# A nanobody interface on an HK97 gp10 family phage protein

The target was an HK97 gp10 family phage protein from Bacillota, possibly a single domain of it. Its site ran along a helix rich in acidic and amide side chains, flanked by a second helix and a strand.

Target sequence: MGIKLEGFVEFTNKLNKSISQVSDVVEDALLDCGNDLQQKSVDITPKDTGTLRGSAFTEAENTSKPSVIVGFDEEYAIFVHENLEAHHPVGQAKFLEQPLNENKDKYVKHIGDKVNDLLNKN

Starting nanobody (VHH): QVQLQESGGGLVQAGGSLRLSCAASGTSSSSHVMGWYRQAPGKEREFVATISRFGSAQYADSVKGRFTISRDNAKNTVYLQMNSLKPEDTAVYYCAVGPNYRSSLRGRAAYWGQGTQVTVSS

A model of the two together, with the target as the first chain:
Amino acid sequence: MGIKLEGFVEFTNKLNKSISQVSDVVEDALLDCGNDLQQKSVDITPKDTGTLRGSAFTEAENTSKPSVIVGFDEEYAIFVHENLEAHHPVGQAKFLEQPLNENKDKYVKHIGDKVNDLLNKN
Amino acid sequence: QVQLQESGGGLVQAGGSLRLSCAASGTSSSSHVMGWYRQAPGKEREFVATISRFGSAQYADSVKGRFTISRDNAKNTVYLQMNSLKPEDTAVYYCAVGPNYRSSLRGRAAYWGQGTQVTVSS
């Protein structure tokens, strides 16, 4: 394509900015989703003293791809999560897995919408 | 850089109500989680309520049922409706924003307001 030198510079700058902007938009959207998942998970996490609920976290990873981790810092969290036979007066097992499965389509849509909004403005 | 401006504090009789507001200026991408914390004299700062961009809220047990957190994403503003106030609710209330709840508690990658005094008299 015979592009003027001026046009080439603009094209290169626009492309570089769009790549950086897409990564930032994805990270922001993932943080929105991760924090929402954390709150929904905490709402159904078994409660005695609130220690397990208080250990919930959402953190962006510093990697080449935008990613977010949602979890619980208490060492016993996995046992409480996986024990389907335990009786809980408040909350339930699968307190992270179930809200993720229930909301994953909403999260995928949110991320896609944010990326589409960015690309359509460019 | 995010700047936080709190309002709505004051003196109120026990059983009364107050509504706190906090507008965050700067980029909205820093406001994934917005929340309220409080500190009474001689005590550590404690979590009151937080809300994600999707509107999922979490509350401290001591305020659950009496306080309601909400946010207006278009105005980048978080609110705390405080009903049935007790003398034990007397504290400086701080607005906080950040990428996750833990950042707000640890002061990492989080922004804090200067605080607004709430005093509940007997």

All structures and binding changes were computed, and none was confirmed by measurement. Numbering is sequential along each chain and follows no antibody scheme. Each step mutated the current lead, meaning the best design up to that point. Target residues are labelled as such, and all others belong to the nanobody.

## The CDRs against the helical face

Step 1 introduced H32A in CDR1 and R102F in CDR3, and the predicted interaction weakened. H32 had hydrogen-bonded to target D28 and rested against target L31 and D32, while R102 had lain on target F57 and formed a salt bridge with target D73. The variant could not be placed reliably. Neither new side chain can make those polar bonds, which may explain the loss.

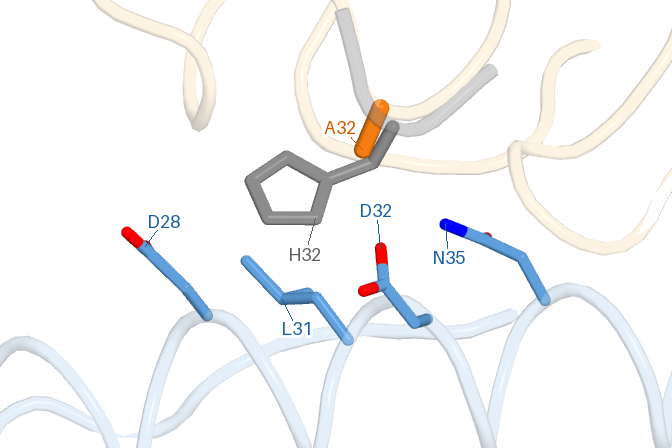
H32A beside target D28, L31, D32 and N35, with the old side chain gray, the new one orange and target residues blue. Only one of the repeated predictions is pictured each time, with dashes for its possible hydrogen bonds; a bond that most other predictions lack is treated as absent in the text.

After I51L and F54V in CDR2, step 2's predicted affinity was lower. I51 had only grazed target Q39, but F54 had nestled between the helices against target D32, C33, D36, K106, Y107 and H110. No dependable binding geometry emerged, though valine was probably too small to fill the ring's space.

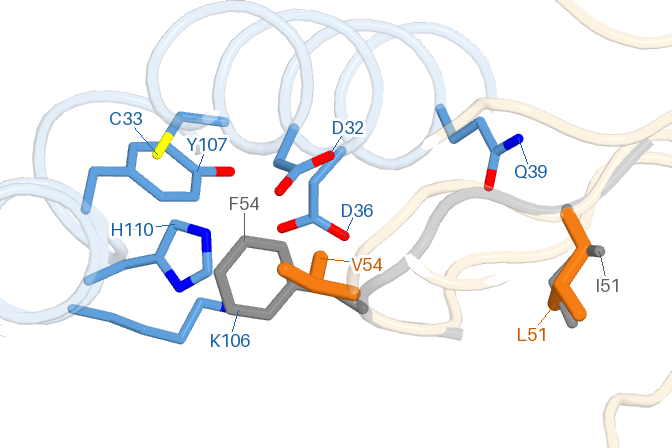
F54V and I51L overlaid on the earlier pose, with target D32, D36, Q39, Y107 and H110.

With F54Y and Y101H in place, step 3 was predicted to underperform the current lead, and its position on the target was uncertain. In CDR3, Y101 had touched target Q38 and hydrogen-bonded to target Q39. The shorter histidine may have missed those contacts, or the hydroxyl added at 54 may have fitted poorly between the helices.

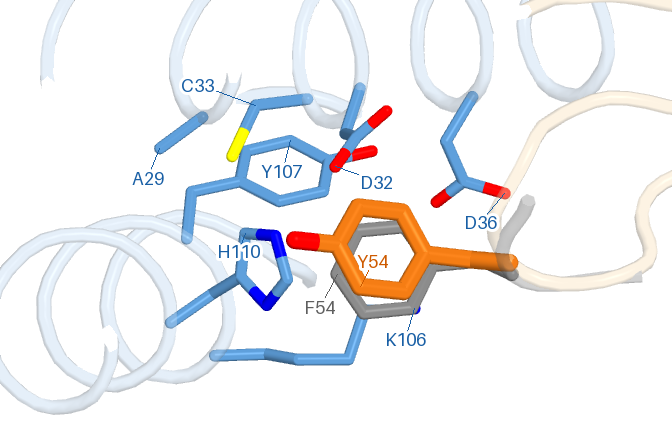
F54Y overlaid on the earlier pose, with target A29, C33, D36, Y107 and H110.

In step 4, the S29G and H32R variant's modelled grip was looser than before. In CDR1, S29 had merely brushed target D28, whereas H32 had bonded to its side chain and backbone. The result suggested that offering a positive charge to this acidic patch was not enough, although no trustworthy structure showed where the long arginine went.

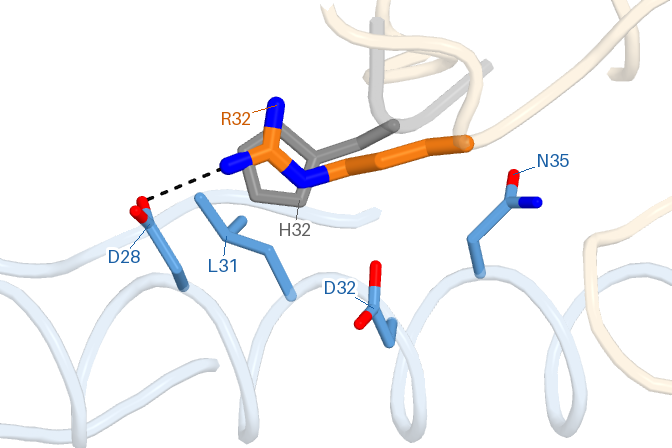
H32R beside target D28, L31, D32 and N35.

The computed effect of I51V, F54Y and P99L in step 5 was negative, with no well-defined complex. P99 in CDR3 had hydrogen-bonded to target N35 through its backbone. Removing proline could have loosened that loop, but tyrosine at 54 and the smaller side chain at 51 were also possible causes.

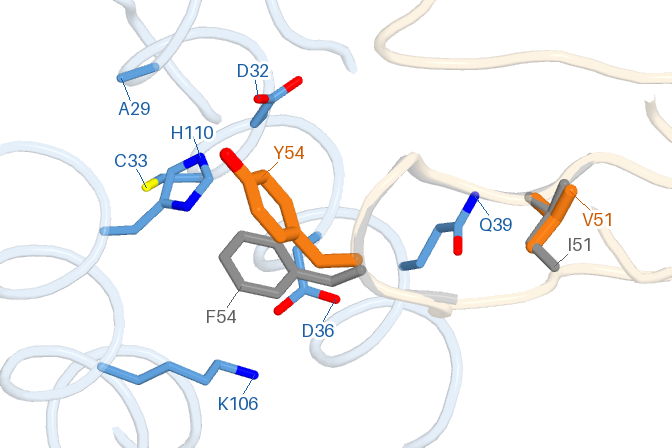
F54Y and I51V overlaid on the earlier pose, with target A29, C33, D36, Q39 and H110.

For F54W and A57V in step 6, the prediction was weaker binding. A57 in CDR2 had made a backbone hydrogen bond to target Q39. Branched valine might have disturbed it, or tryptophan might have overfilled the space phenylalanine occupied, but the model was too uncertain to tell. The starting design remained the current lead.

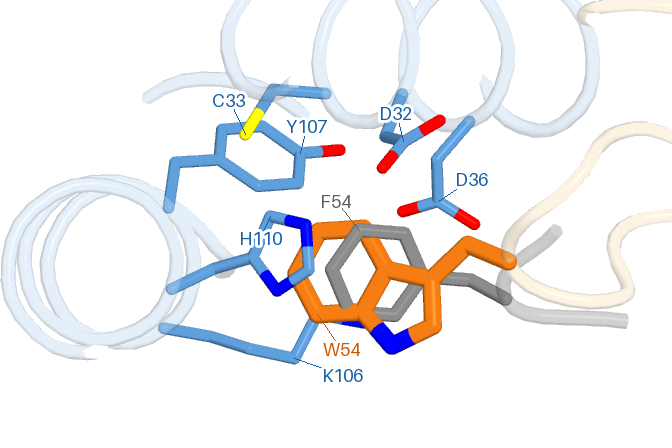
F54W among target D32, C33, D36, K106, Y107 and H110.

## Around target Q39 and the neighbouring strand

Once step 7 introduced Q58N in CDR2 and N100S in CDR3, the predicted interaction strengthened greatly. Q58 had scarcely reached target Q39 and V42. N58 settled against them and hydrogen-bonded to target Q39 and D43, suggesting that the shorter amide fitted the helix better. S100 kept the bond that N100 had made to the backbone of target T58, with less packing, while H32 lost its bond to the side chain of target D28. Both mutations were carried forward, their separate contributions unknown.

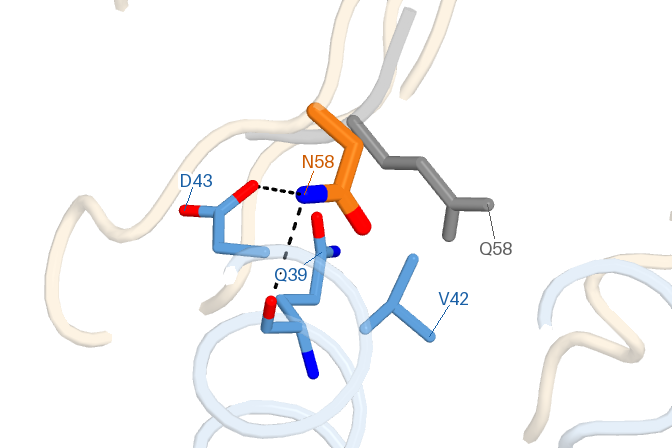
Q58N beside target Q39, V42 and D43.

After S56D and R102G in step 8, the computed affinity was far lower, and no reliable complex was found. S56 in CDR2 had hydrogen-bonded to target D36 and K40, so aspartate probably brought like charges together at target D36. Glycine also removed the side chain that had covered target F57 and, in the current lead, paired with target E59 and D73.

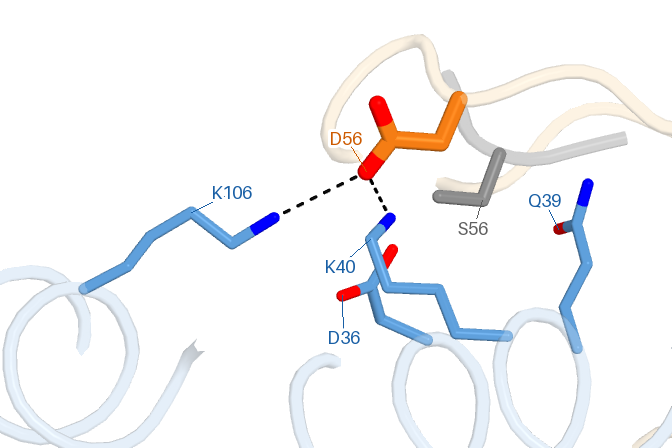
S56D beside target D36, Q39, K40 and K106.

With H32N, A57T and S103P in place, step 9 was predicted to outbind the current lead. N32 kept histidine's hydrogen bonds to target D32 and the backbone of target D28, and regained the bond to the latter's side chain. T57 made a backbone bond to target Q39, which A57 had by then only skimmed, although N58's backbone lost its own. In CDR3, P103 leaned on target G54, where serine had made no lasting contact, and may have stiffened the loop. All three mutations were kept.

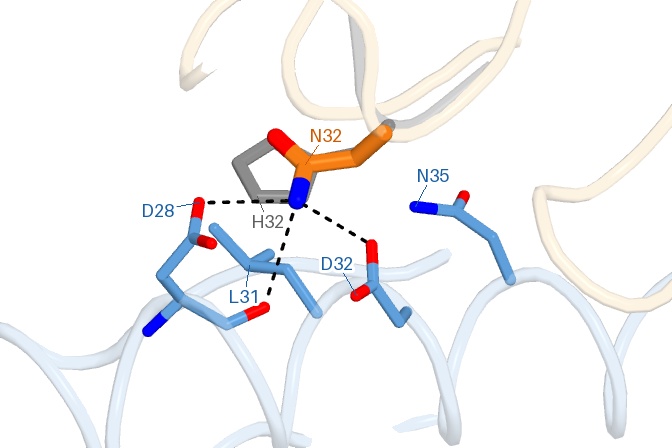
H32N beside target D28, L31, D32 and N35.

## The patch around target L31

In step 10, the N32V, I51E and P103Q variant's predicted grip was much looser. V32 touched target D28 and L31 but lacked asparagine's hydrogen bonds. E51 stayed at the fringe of target Q39, and Q103 still met target G54. Elsewhere, P99 lost its bond to target N35 and S100 let go of target T58, so a shift in CDR3 may have compounded the loss in CDR1.

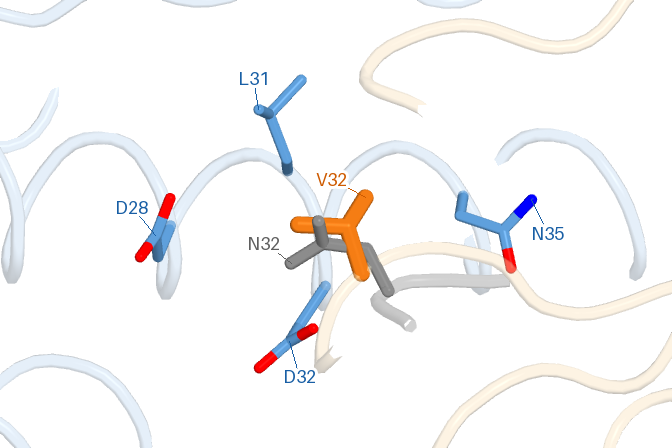
N32V beside target D28, L31, D32 and N35.

The modelled effect of N32Y and S100N in step 11 was strongly negative, leaving no credible placement. Tyrosine was probably too bulky to reproduce N32's bonds to target D28 and D32. Asparagine at 100 had engaged target T58 in the starting design, much as serine now did, but the reversion could still have contributed.

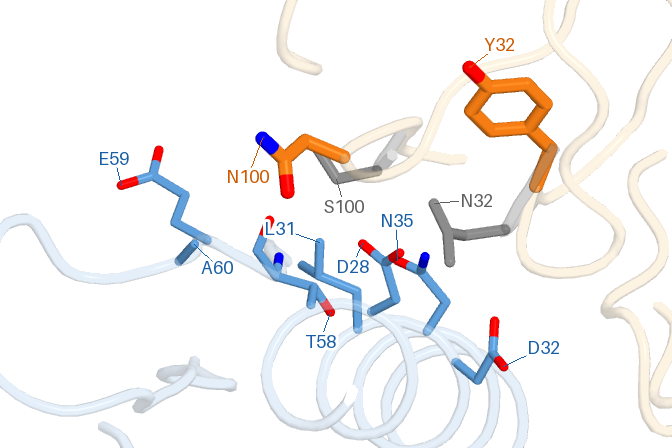
N32Y and S100N with target D28, L31, D32, T58 and E59.

For V33I in CDR1 and P99R in CDR3, step 12's prediction was stronger binding. The larger I33 extended valine's contact with target N35 to target Q39. R99 preserved the backbone bond to target N35, lay along target L31 and formed a salt bridge with target E27. Arginine seemed suited to crossing a hydrophobic spot to reach an acid. Backbone bonds to target Q39 also moved from T57 to T50 and S56. Both mutations joined the current lead.

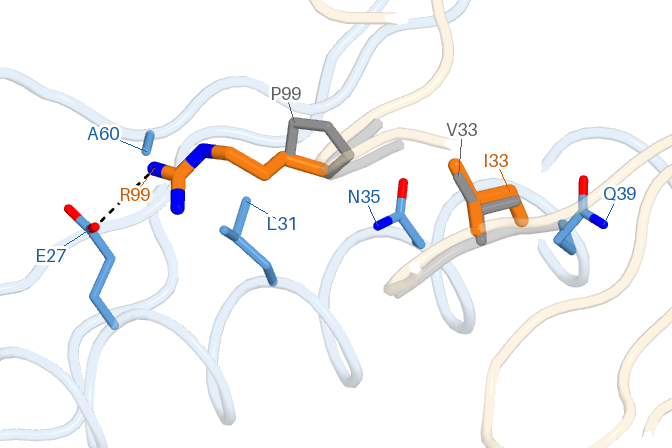
P99R and V33I with target E27, L31, N35, Q39 and A60.

## The helix aspartates and the CDR3 side

Once step 13 introduced R53Y in CDR2 and G98A in CDR3, the computed interaction weakened. Y53 still rested on target D32, and it added contact with target H110 and a hydrogen bond to target K114. These apparently did not repay the loss of arginine's salt bridge to target D32. Position 98 had no stable target contact in either form, though alanine could have altered the loop's shape.

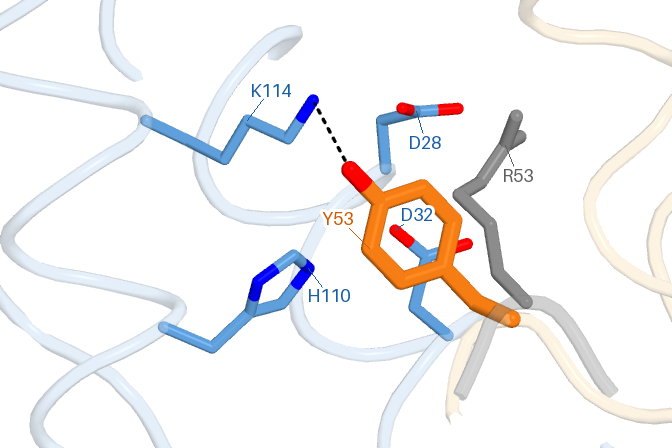
R53Y beside target D28, D32, H110 and K114.

After S56G, N58L and S100Y in step 14, the predicted affinity was much lower. G56 lacked serine's bonds to target D36 and K40, and S52 also lost hold of target D36. L58 retained the packing against target Q39 and V42. Y100 spread over target L31, T58 and E59 but gave up the bond to the target T58 backbone. The lost serine bonds probably outweighed the gains, which included a salt bridge from R53 to target D28.

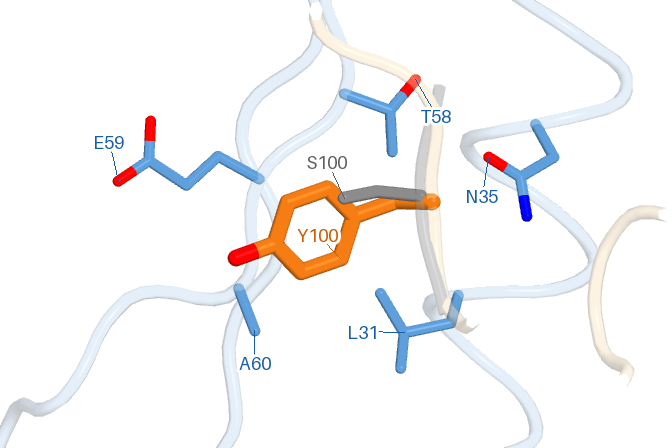
S100Y beside target L31, N35, T58, E59 and A60.

With N32H and S52V in place, step 15 was expected to fall far short of the current lead. H32 bonded to the side chain of target D28 but, unlike asparagine, not to its backbone or to target D32. In CDR2, V52 touched target N35, D36 and Q39 but lacked serine's hydrogen bond to target D36. Covering a carboxylate while removing its partner was likely costly.

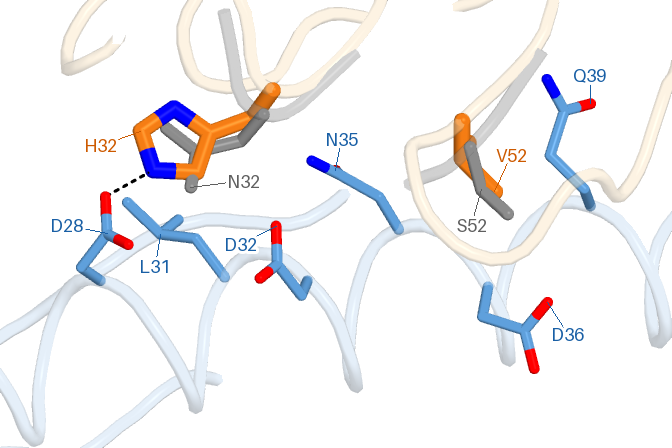
N32H and S52V with target D28, D32, N35, D36 and Q39.

In step 16, the G107S and A109D variant's modelled grip was about as tight as before. Neither CDR3 position engaged the target consistently, before or after, which fitted the neutral result. The mutations were not kept.

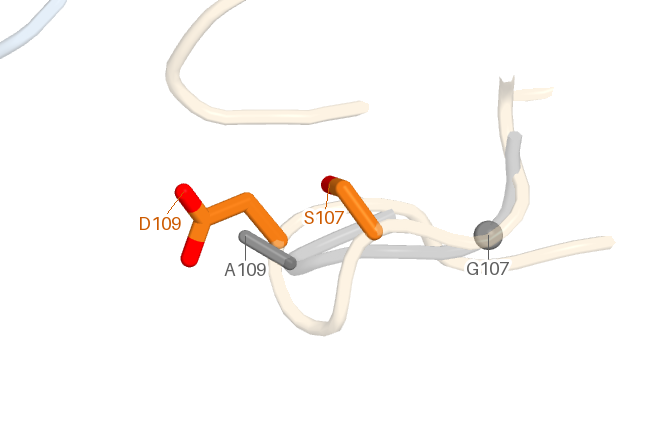
G107S and A109D, with no target residue near enough to draw.

The predicted effect of I51Q and R99P in step 17 was negative. Proline kept the backbone bond to target N35 but lost arginine's contacts with target E27 and L31. Backbone bonds from S56 to target Q39 and from Y101 to target Q38 also disappeared, although R53 gained a salt bridge to target D28. This supported a role for R99 without isolating it, since Q51, still hardly touching target Q39, might have unsettled CDR2.

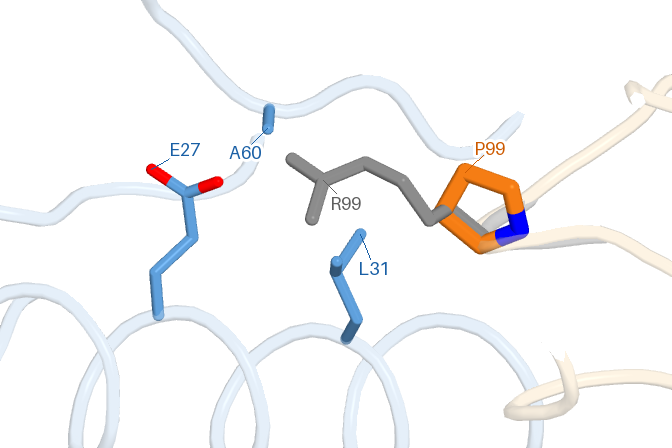
R99P beside target E27, L31 and A60.

## The whole interface

The best design came from step 12 and carried H32N, V33I, A57T, Q58N, P99R, N100S and S103P. It was predicted to bind far better than the start, with moderate confidence in the modelled interface.

Final nanobody: QVQLQESGGGLVQAGGSLRLSCAASGTSSSSNIMGWYRQAPGKEREFVATISRFGSTNYADSVKGRFTISRDNAKNTVYLQMNSLKPEDTAVYYCAVGRSYRPSLRGRAAYWGQGTQVTVSS

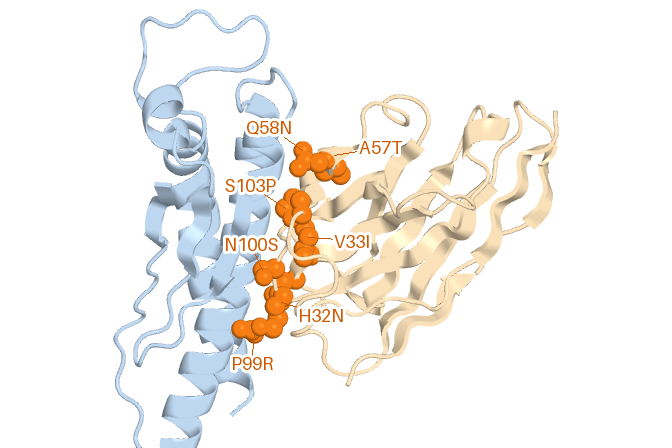
The final complex, with the target pale blue, the nanobody pale orange and side chains changed from the start as orange spheres.

Because mutations always came in groups, preferences at single positions were inferred. Along the acidic helix, the predictions favored compact hydrogen-bond donors: N32 against target D28 and D32, and S52 and S56 against target D36. They also favored arginines at 53, 99 and 102, paired with target D32, E27 and D73 respectively.

For packing, the preferred designs held F54 between the helices, I33 by target N35 and Q39, and N58 against target Q39 and V42. A small S100 met the strand at target T58, and P103 lay on target G54.

The predictions disfavored variants that resized F54, put nonpolar or bulky residues at 32, removed the hydroxyls facing target D36, placed an acid beside it, or gave up the arginine salt bridges. Extra packing generally did not make up for lost polar bonds on this surface.